# Reading a Binder Interface on a Viral Protein Disulfide Isomerase, One Mutation at a Time

The target is a protein disulfide isomerase from Chlorovirus, and the sequence shown may be only one domain of it. Enzymes of this family help proteins form and rearrange disulfide bonds, using a pair of closely spaced cysteines.

The site lies around that cysteine motif. It combines exposed aromatic surface, a histidine-rich helix start, a nearby acidic patch and a loop whose backbone is open to hydrogen bonding. The binder is an 80-residue minibinder. Structures and binding effects here are all computed; none has been measured in a laboratory.

Target sequence: MSGHDNFKTFLPFKRDLKTPCVLFAKWDNCGHCHHMAPHMKTVQSQLRGSMPVYAVDAEKQSKVCEQLKVKGFPTIMVLRKDRIVKKYNGPQDPQKILAFVKSAAA

Starting binder sequence: SNNGQIPMKAFLFYLKLKRYVKRKGKKISKEEARKYLEEMMRKLKEKLEEDDEEYEYTEENEREFYKAFKKLLAKLVKEN

On the target, the site centers on Trp27, Cys30, His32, Glu59 and the loop from Val70 to Pro74. The starting binder meets it with an N-terminal loop and two helices. In the loop, binder Gln5 and Ile6 run along target Phe73. On the first helix, binder Met8, Phe11 and Tyr14 cover Lys71, Phe73 and Trp27, while Lys18 forms a salt bridge with Glu59. On the third helix, binder Glu60, Glu64, Phe65 and Ala68 reach the cysteine motif and Trp27.

The starting binder is the first template. A variant replaces it only if its computed binding is better.

## Phenylalanine 11 to arginine

Binder Phe11 sits mid-interface on the first helix. What does a long, positively charged side chain do there?

Prediction: computed binding goes far down, and the template stays. Phe11 packs against target Trp27, Ala58, Glu59 and Phe73. The arginine variant has no reliably modelled placement, so its contacts cannot be read. A likely reason is that a charged group suits this largely apolar pocket poorly, even with the acidic Glu59 beside it.

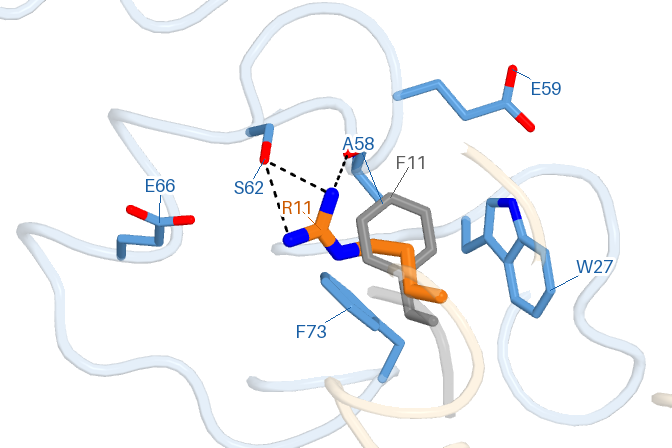
Close-up of phenylalanine 11 to arginine, with the old side chain gray, the new one orange, and target Trp27, Ala58, Glu59, Ser62, Glu66 and Phe73 in blue. Dashes in these pictures mark polar contacts in a single prediction; some don't hold up in repeat predictions, and the text doesn't count them.

## Glutamine 5 to lysine

Binder Gln5 lies in the N-terminal loop, over the target's Gly72 to Pro74 stretch. Can lysine take its place?

Prediction: computed binding stays about level, so glutamine is kept. Gln5 packs on target Gly72 and Phe73, and its side chain hydrogen-bonds to the backbone of Pro74. Lysine gives up that hydrogen bond but still packs on Phe73 and Pro74. Its long chain probably preserves enough contact to offset the loss.

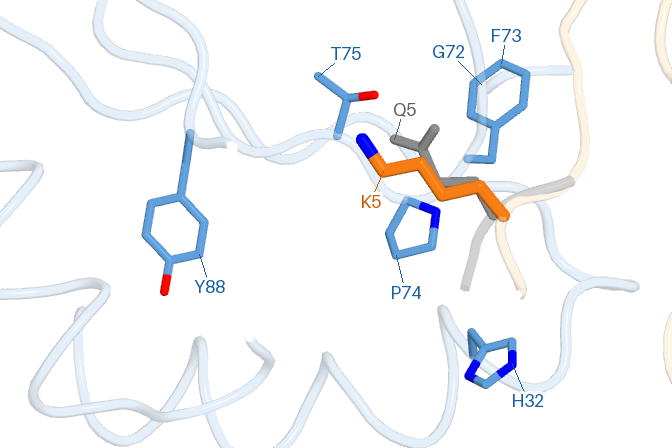
Close-up of glutamine 5 to lysine, with target His32, Gly72, Phe73, Pro74, Thr75 and Tyr88.

## Glutamate 54 to tyrosine

Binder Glu54 is in a loop leading toward the third helix. Does a large aromatic group find something to hold?

Prediction: no real change in computed binding, and the template stands. Neither glutamate nor tyrosine makes a lasting contact with the target. Elsewhere, binder Glu64 loses its packing on target Cys30, with no visible cost. The position is probably too remote for its side chain to matter much.

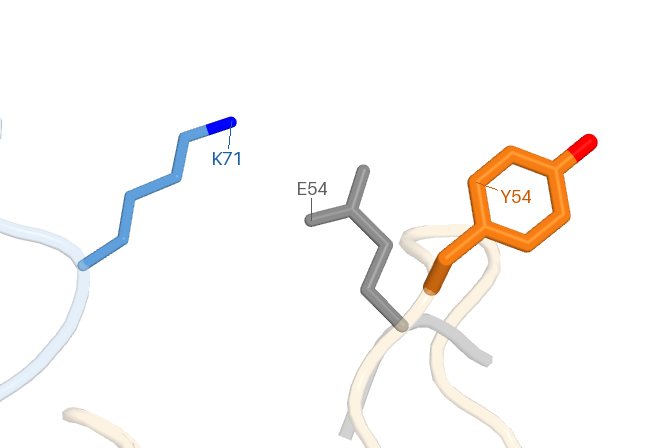
Close-up of glutamate 54 to tyrosine, with target Lys71.

## Glutamate 54 to asparagine

The same binder position can also lose its charge while staying polar and small. Does that matter?

Prediction: again, computed binding holds steady, and Glu54 remains. Asparagine makes no lasting target contact either. The backbone of binder Gly4 gains a hydrogen bond to target His32, but this brings no clear benefit. Two very different replacements now suggest that position 54 lies outside the working interface.

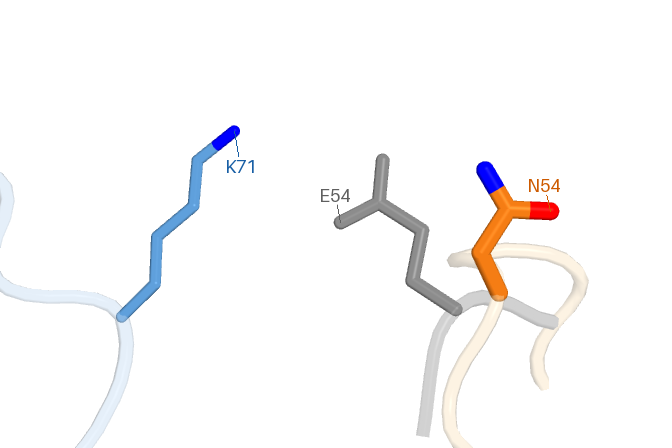
Close-up of glutamate 54 to asparagine, with target Lys71.

## Alanine 68 to glycine

Binder Ala68 sits on the third helix, against target Trp27 and Asn29. What if its methyl group is removed?

Prediction: computed binding goes down, and alanine is retained. Glycine loses the contact with Trp27 and Asn29. Other contacts shift too: binder Tyr14 lets go of target Glu59 and Glu64 leaves Cys30, while Asn3, Met8 and Phe11 each gain a contact. The simplest inference is that the small apolar methyl is useful beside Trp27, though the wider rearrangement may share the blame.

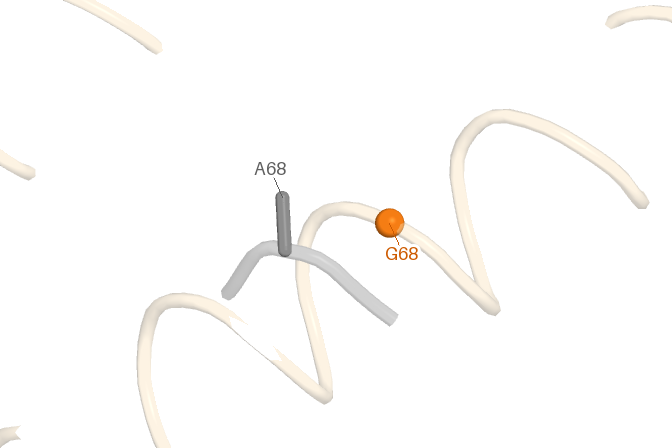
Close-up of alanine 68 to glycine, the old binder laid onto the new pose, with no target residue close enough to be drawn.

## Glutamate 64 to aspartate

Binder Glu64 faces the cysteine motif from the third helix. Does shortening the side chain, with its charge unchanged, make a difference?

Prediction: up goes computed binding, and the aspartate variant becomes the new template. Oddly, the contacts look the same: both side chains pack on target Cys30 and hydrogen-bond to the backbone of Gly31. The listed contacts therefore do not explain the gain. All that can be said is that the shorter acid does the same job here and is favored.

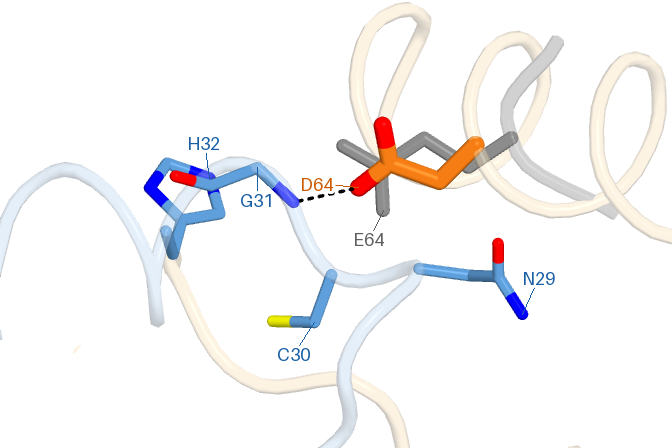
Close-up of glutamate 64 to aspartate, with target Asn29, Cys30, Gly31 and His32.

## Alanine 68 to serine

With Asp64 now in the template, binder position 68 comes up again. Can a small hydroxyl group improve on alanine?

Prediction: computed binding drops, so the template keeps Ala68. Serine still packs on target Trp27 and Asn29, and even adds a hydrogen bond to Asn29. The extra bond evidently does not pay for itself. One reading that also fits the glycine variant is that this spot prefers a small apolar group to either a polar one or none.

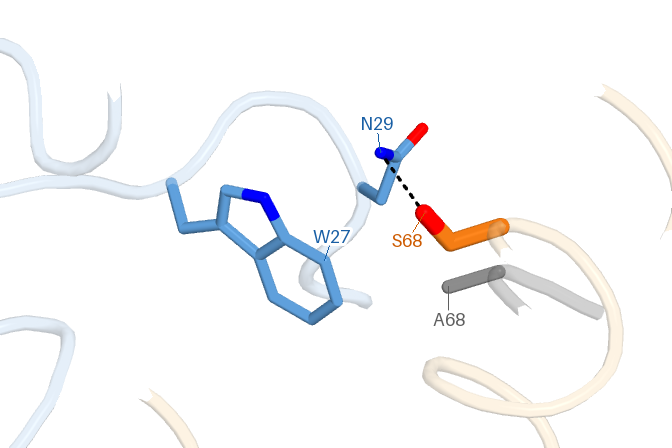
Close-up of alanine 68 to serine, with target Trp27 and Asn29.

## Leucine 12 to lysine

Binder Leu12, on the first helix, only grazes target Glu66. What does a positive charge offer here?

Prediction: computed binding is about the same, and leucine stays. Lysine does pack on Glu66 and forms a salt bridge with it, while binder Met8 gains packing on target Val70. Opposite charges pair as expected, yet the overall result barely moves. A salt bridge at the rim may be largely offset by the cost of stripping water from both charges.

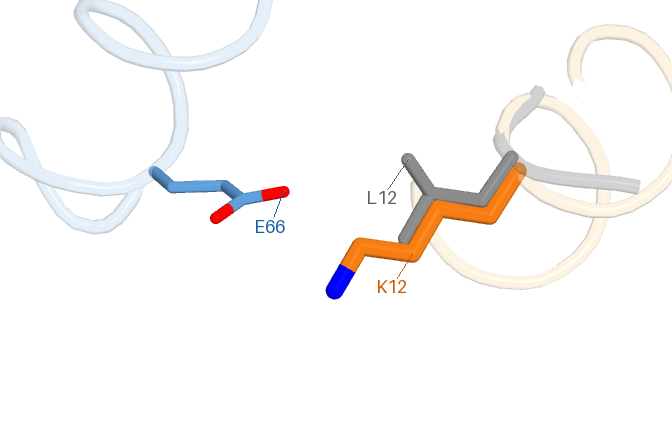
Close-up of leucine 12 to lysine, with target Glu66.

## Isoleucine 6 to valine

Binder Ile6 sits in the loop, against target Trp27 and Cys30. Can it be trimmed slightly?

Prediction: little changes in computed binding, and isoleucine is kept. Valine packs on the same two residues, and the backbone-to-backbone hydrogen bond with target Phe73 survives. Binder Met8 gains contacts with Cys65 and Val70, while Tyr14 loses packing on Glu59. Both side chains are branched and apolar, which probably explains the tolerance.

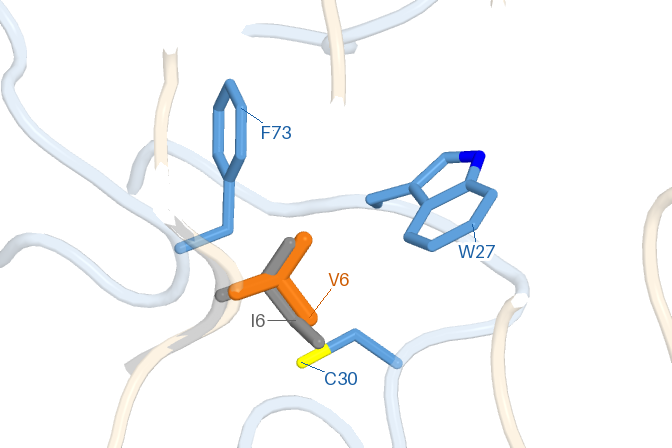
Close-up of isoleucine 6 to valine, with target Trp27, Cys30 and Phe73.

## Asparagine 2 to leucine

Binder Asn2, near the chain's start, has no lasting target contact. Does an apolar side chain create one?

Prediction: computed binding is essentially unchanged, and the template is too. Leucine only brushes target Asn89. An apolar group probably gains little without a surface to cover.

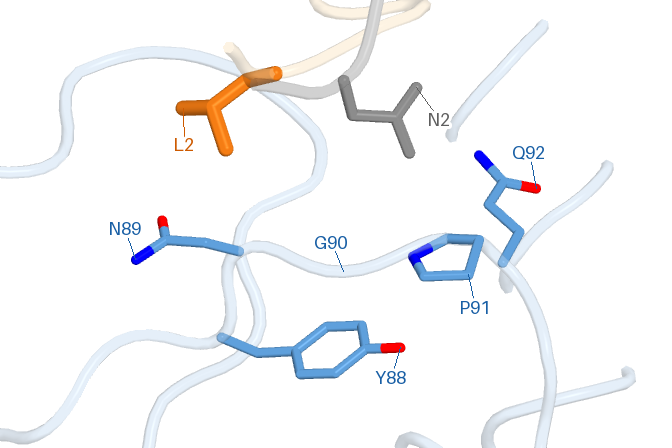
Close-up of asparagine 2 to leucine, with target Tyr88, Asn89, Gly90, Pro91 and Gln92.

## Isoleucine 6 to tryptophan

Back at binder Ile6, the change now runs toward size. Does a large aromatic ring use this surface better?

Prediction: computed binding falls a long way, and isoleucine remains. Tryptophan keeps the contacts with target Trp27 and Cys30, the backbone bond to Phe73, and adds packing on Phe73. Yet binder Phe65 loses Trp27, Asp64 loses Cys30 and Tyr14 loses its packing on Glu59, despite new contacts from Met8, Tyr14 and Asn61. Most likely the ring is too bulky and disturbs its neighbors, whereas the smaller valine fits.

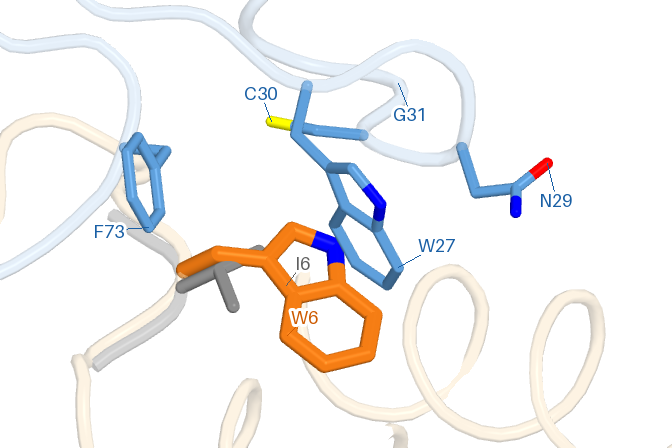
Close-up of isoleucine 6 to tryptophan, with target Trp27, Asn29, Cys30, Gly31 and Phe73.

## Glutamate 60 to threonine

Binder Glu60, on the third helix, rests against target His32. Is its negative charge needed?

Prediction: computed binding stays where it was, as does the template. Threonine also packs on His32. Met8 picks up target Cys65, and Tyr14 loses packing on Glu59. The charge at position 60 seems dispensable, perhaps because simple contact with the histidine is enough.

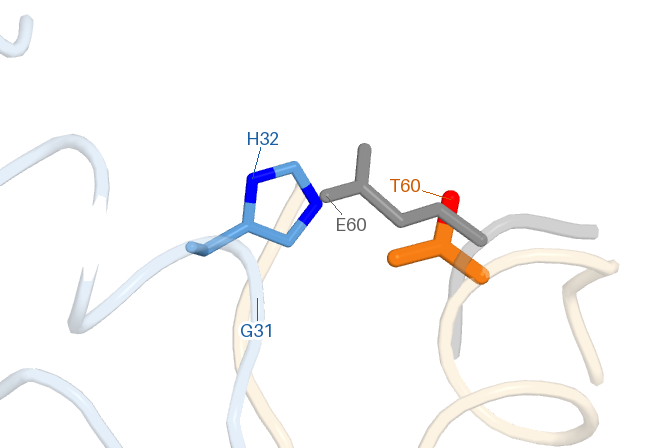
Close-up of glutamate 60 to threonine, with target Gly31 and His32.

## Asparagine 61 to aspartate

Next along the helix, binder Asn61 makes only slight contact with target His32. What does a negative charge do at this position?

Prediction: computed binding improves, and the template now carries both Asp64 and Asp61. The aspartate hydrogen-bonds to His32 and packs on it. Binder Met8 also gains Val70, while Glu60 gives up His32 and Asp64 gives up Cys30. An acid probably suits a histidine, which can carry positive charge.

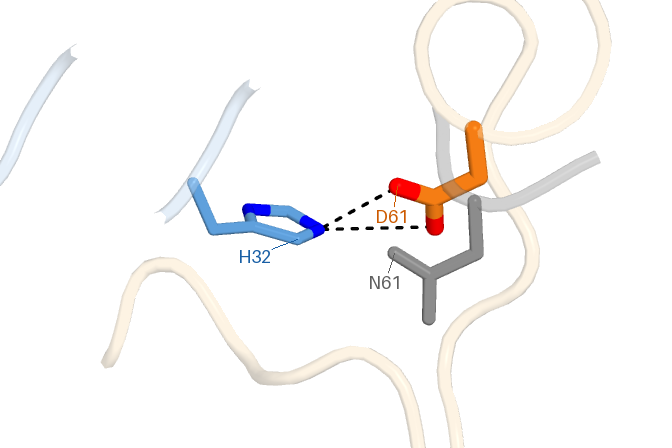
Close-up of asparagine 61 to aspartate, with target His32.

## Glutamine 5 to tyrosine

In the new template, binder Gln5 also hydrogen-bonds to target Thr75. Can an aromatic ring replace it?

Prediction: computed binding is roughly equal, and glutamine stays. Tyrosine loses the hydrogen bonds to Pro74 and Thr75 and makes only light contact with His32, Gly72, Phe73 and Pro74. The backbone of binder Gly4 gains a hydrogen bond to target Gln92, which may partly compensate.

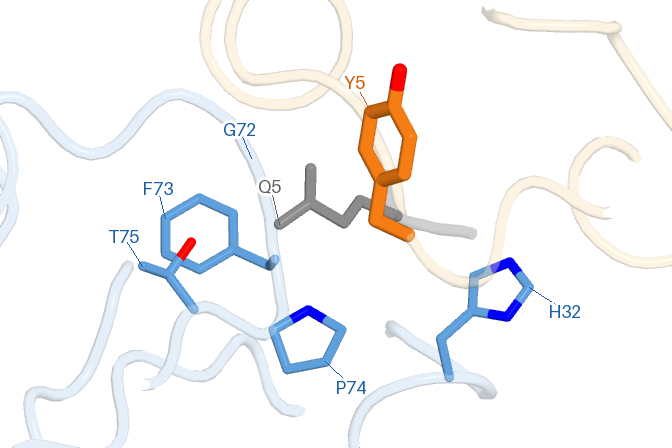
Close-up of glutamine 5 to tyrosine, with target His32, Gly72, Phe73, Pro74 and Thr75.

## Glycine 4 to tyrosine

Binder Gly4 lightly touches target His32, Pro74 and Gln92. Does adding a large side chain help?

Prediction: no meaningful shift in computed binding, so glycine is kept. Tyrosine packs on target Pro91 and Gln92, and binder Gln5 adds packing on Pro74. More contact at this edge does not translate into a predicted gain, and the contacts do not say why.

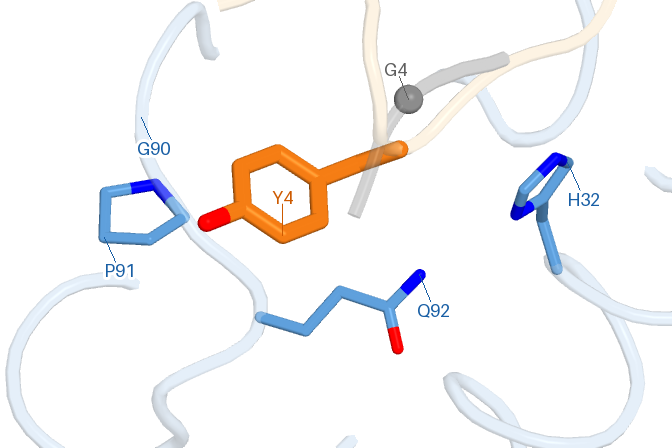
Close-up of glycine 4 to tyrosine, with target His32, Gly90, Pro91 and Gln92.

## Glutamine 5 to lysine, in the newer template

This mutation returns with Asp61 and Asp64 in place. Does the changed background alter its effect?

Prediction: computed binding is about level once more, and Gln5 remains. Lysine gives up the hydrogen bonds to the Pro74 backbone and to Thr75, but packs on Phe73 and Pro74. As before, its long chain probably makes up for lost polar contacts.

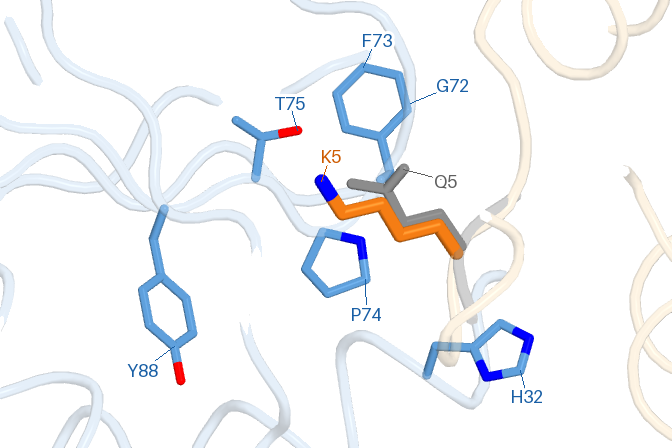
Close-up of glutamine 5 to lysine in the newer template, with target His32, Gly72, Phe73, Pro74, Thr75 and Tyr88.

## Phenylalanine 11 to aspartate

Binder Phe11 is tested again, this time with a short, negatively charged side chain. How does the site respond?

Prediction: computed binding goes sharply down, and phenylalanine stays. The template's packing on target Trp27, Ala58, Glu59 and Phe73 has no reliable replacement, since the variant's placement is uncertain. Arginine and aspartate carry opposite charges and both fail in the model, so the likely problem is losing the apolar ring, not the sign of the charge.

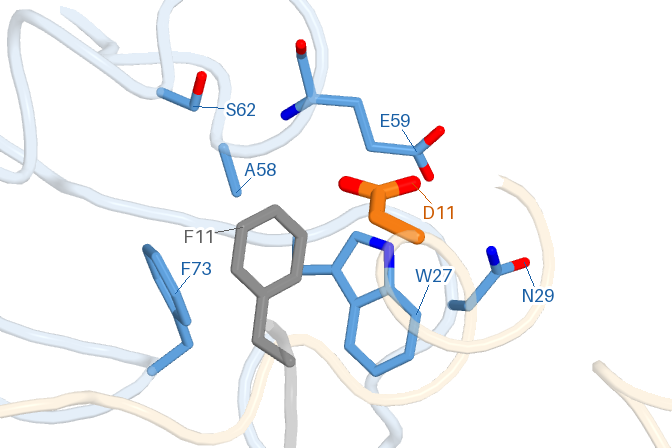
Close-up of phenylalanine 11 to aspartate, the variant laid onto the earlier design's pose, with target Trp27, Asn29, Ala58, Glu59, Ser62 and Phe73.

## Asparagine 3 to histidine

Binder Asn3 lightly touches target His32 and Gln92. What does a histidine bring?

Prediction: computed binding hardly differs, and asparagine is kept. Histidine makes no lasting contact with the target. Losing such faint contacts probably costs little.

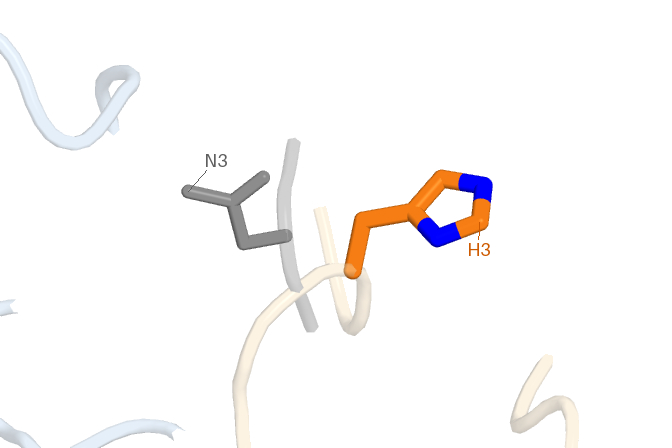
Close-up of asparagine 3 to histidine, the old binder laid onto the new pose, with no target residue close enough to be drawn.

## The final design

The best design carries two mutations, glutamate 64 to aspartate and asparagine 61 to aspartate. Its computed binding is far better than the starting binder's, and its modelled interface is confident.

Final binder sequence: SNNGQIPMKAFLFYLKLKRYVKRKGKKISKEEARKYLEEMMRKLKEKLEEDDEEYEYTEEDERDFYKAFKKLLAKLVKEN

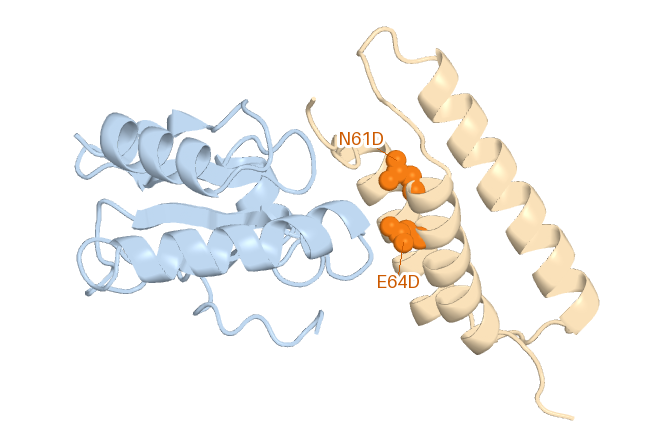
The whole final complex, with the target pale blue, the binder pale orange, and the side chains that differ from the start shown as orange spheres.

## What this target wants from a binder

The predictions favor an apolar core over target Trp27 and Phe73. Binder position 11 carries much of it and wants a large apolar ring; avoid charge of either sign. Position 6 wants a medium, branched apolar side chain: isoleucine and valine are both accepted, tryptophan is not. Position 68 wants alanine, since both glycine and serine lower computed binding.

Around the cysteine motif, the predictions favor short acids on the third helix. Aspartate at 61 meets target His32, and aspartate at 64 reaches the backbone of Gly31, although the contacts leave its advantage over glutamate unexplained. Position 60 is more forgiving.

Binder Met8, Tyr14, Lys18 and Phe65 also make contacts in the final model, but they were never mutated, so their importance remains untested.

The edges are tolerant. Changes at positions 2, 3, 4, 5, 12 and 54 leave computed binding about level, even when they add a salt bridge or more packing. The broader lesson is that new contacts alone do not promise a gain: the predictions favor protecting the apolar center first, then matching charge to the histidine beside it.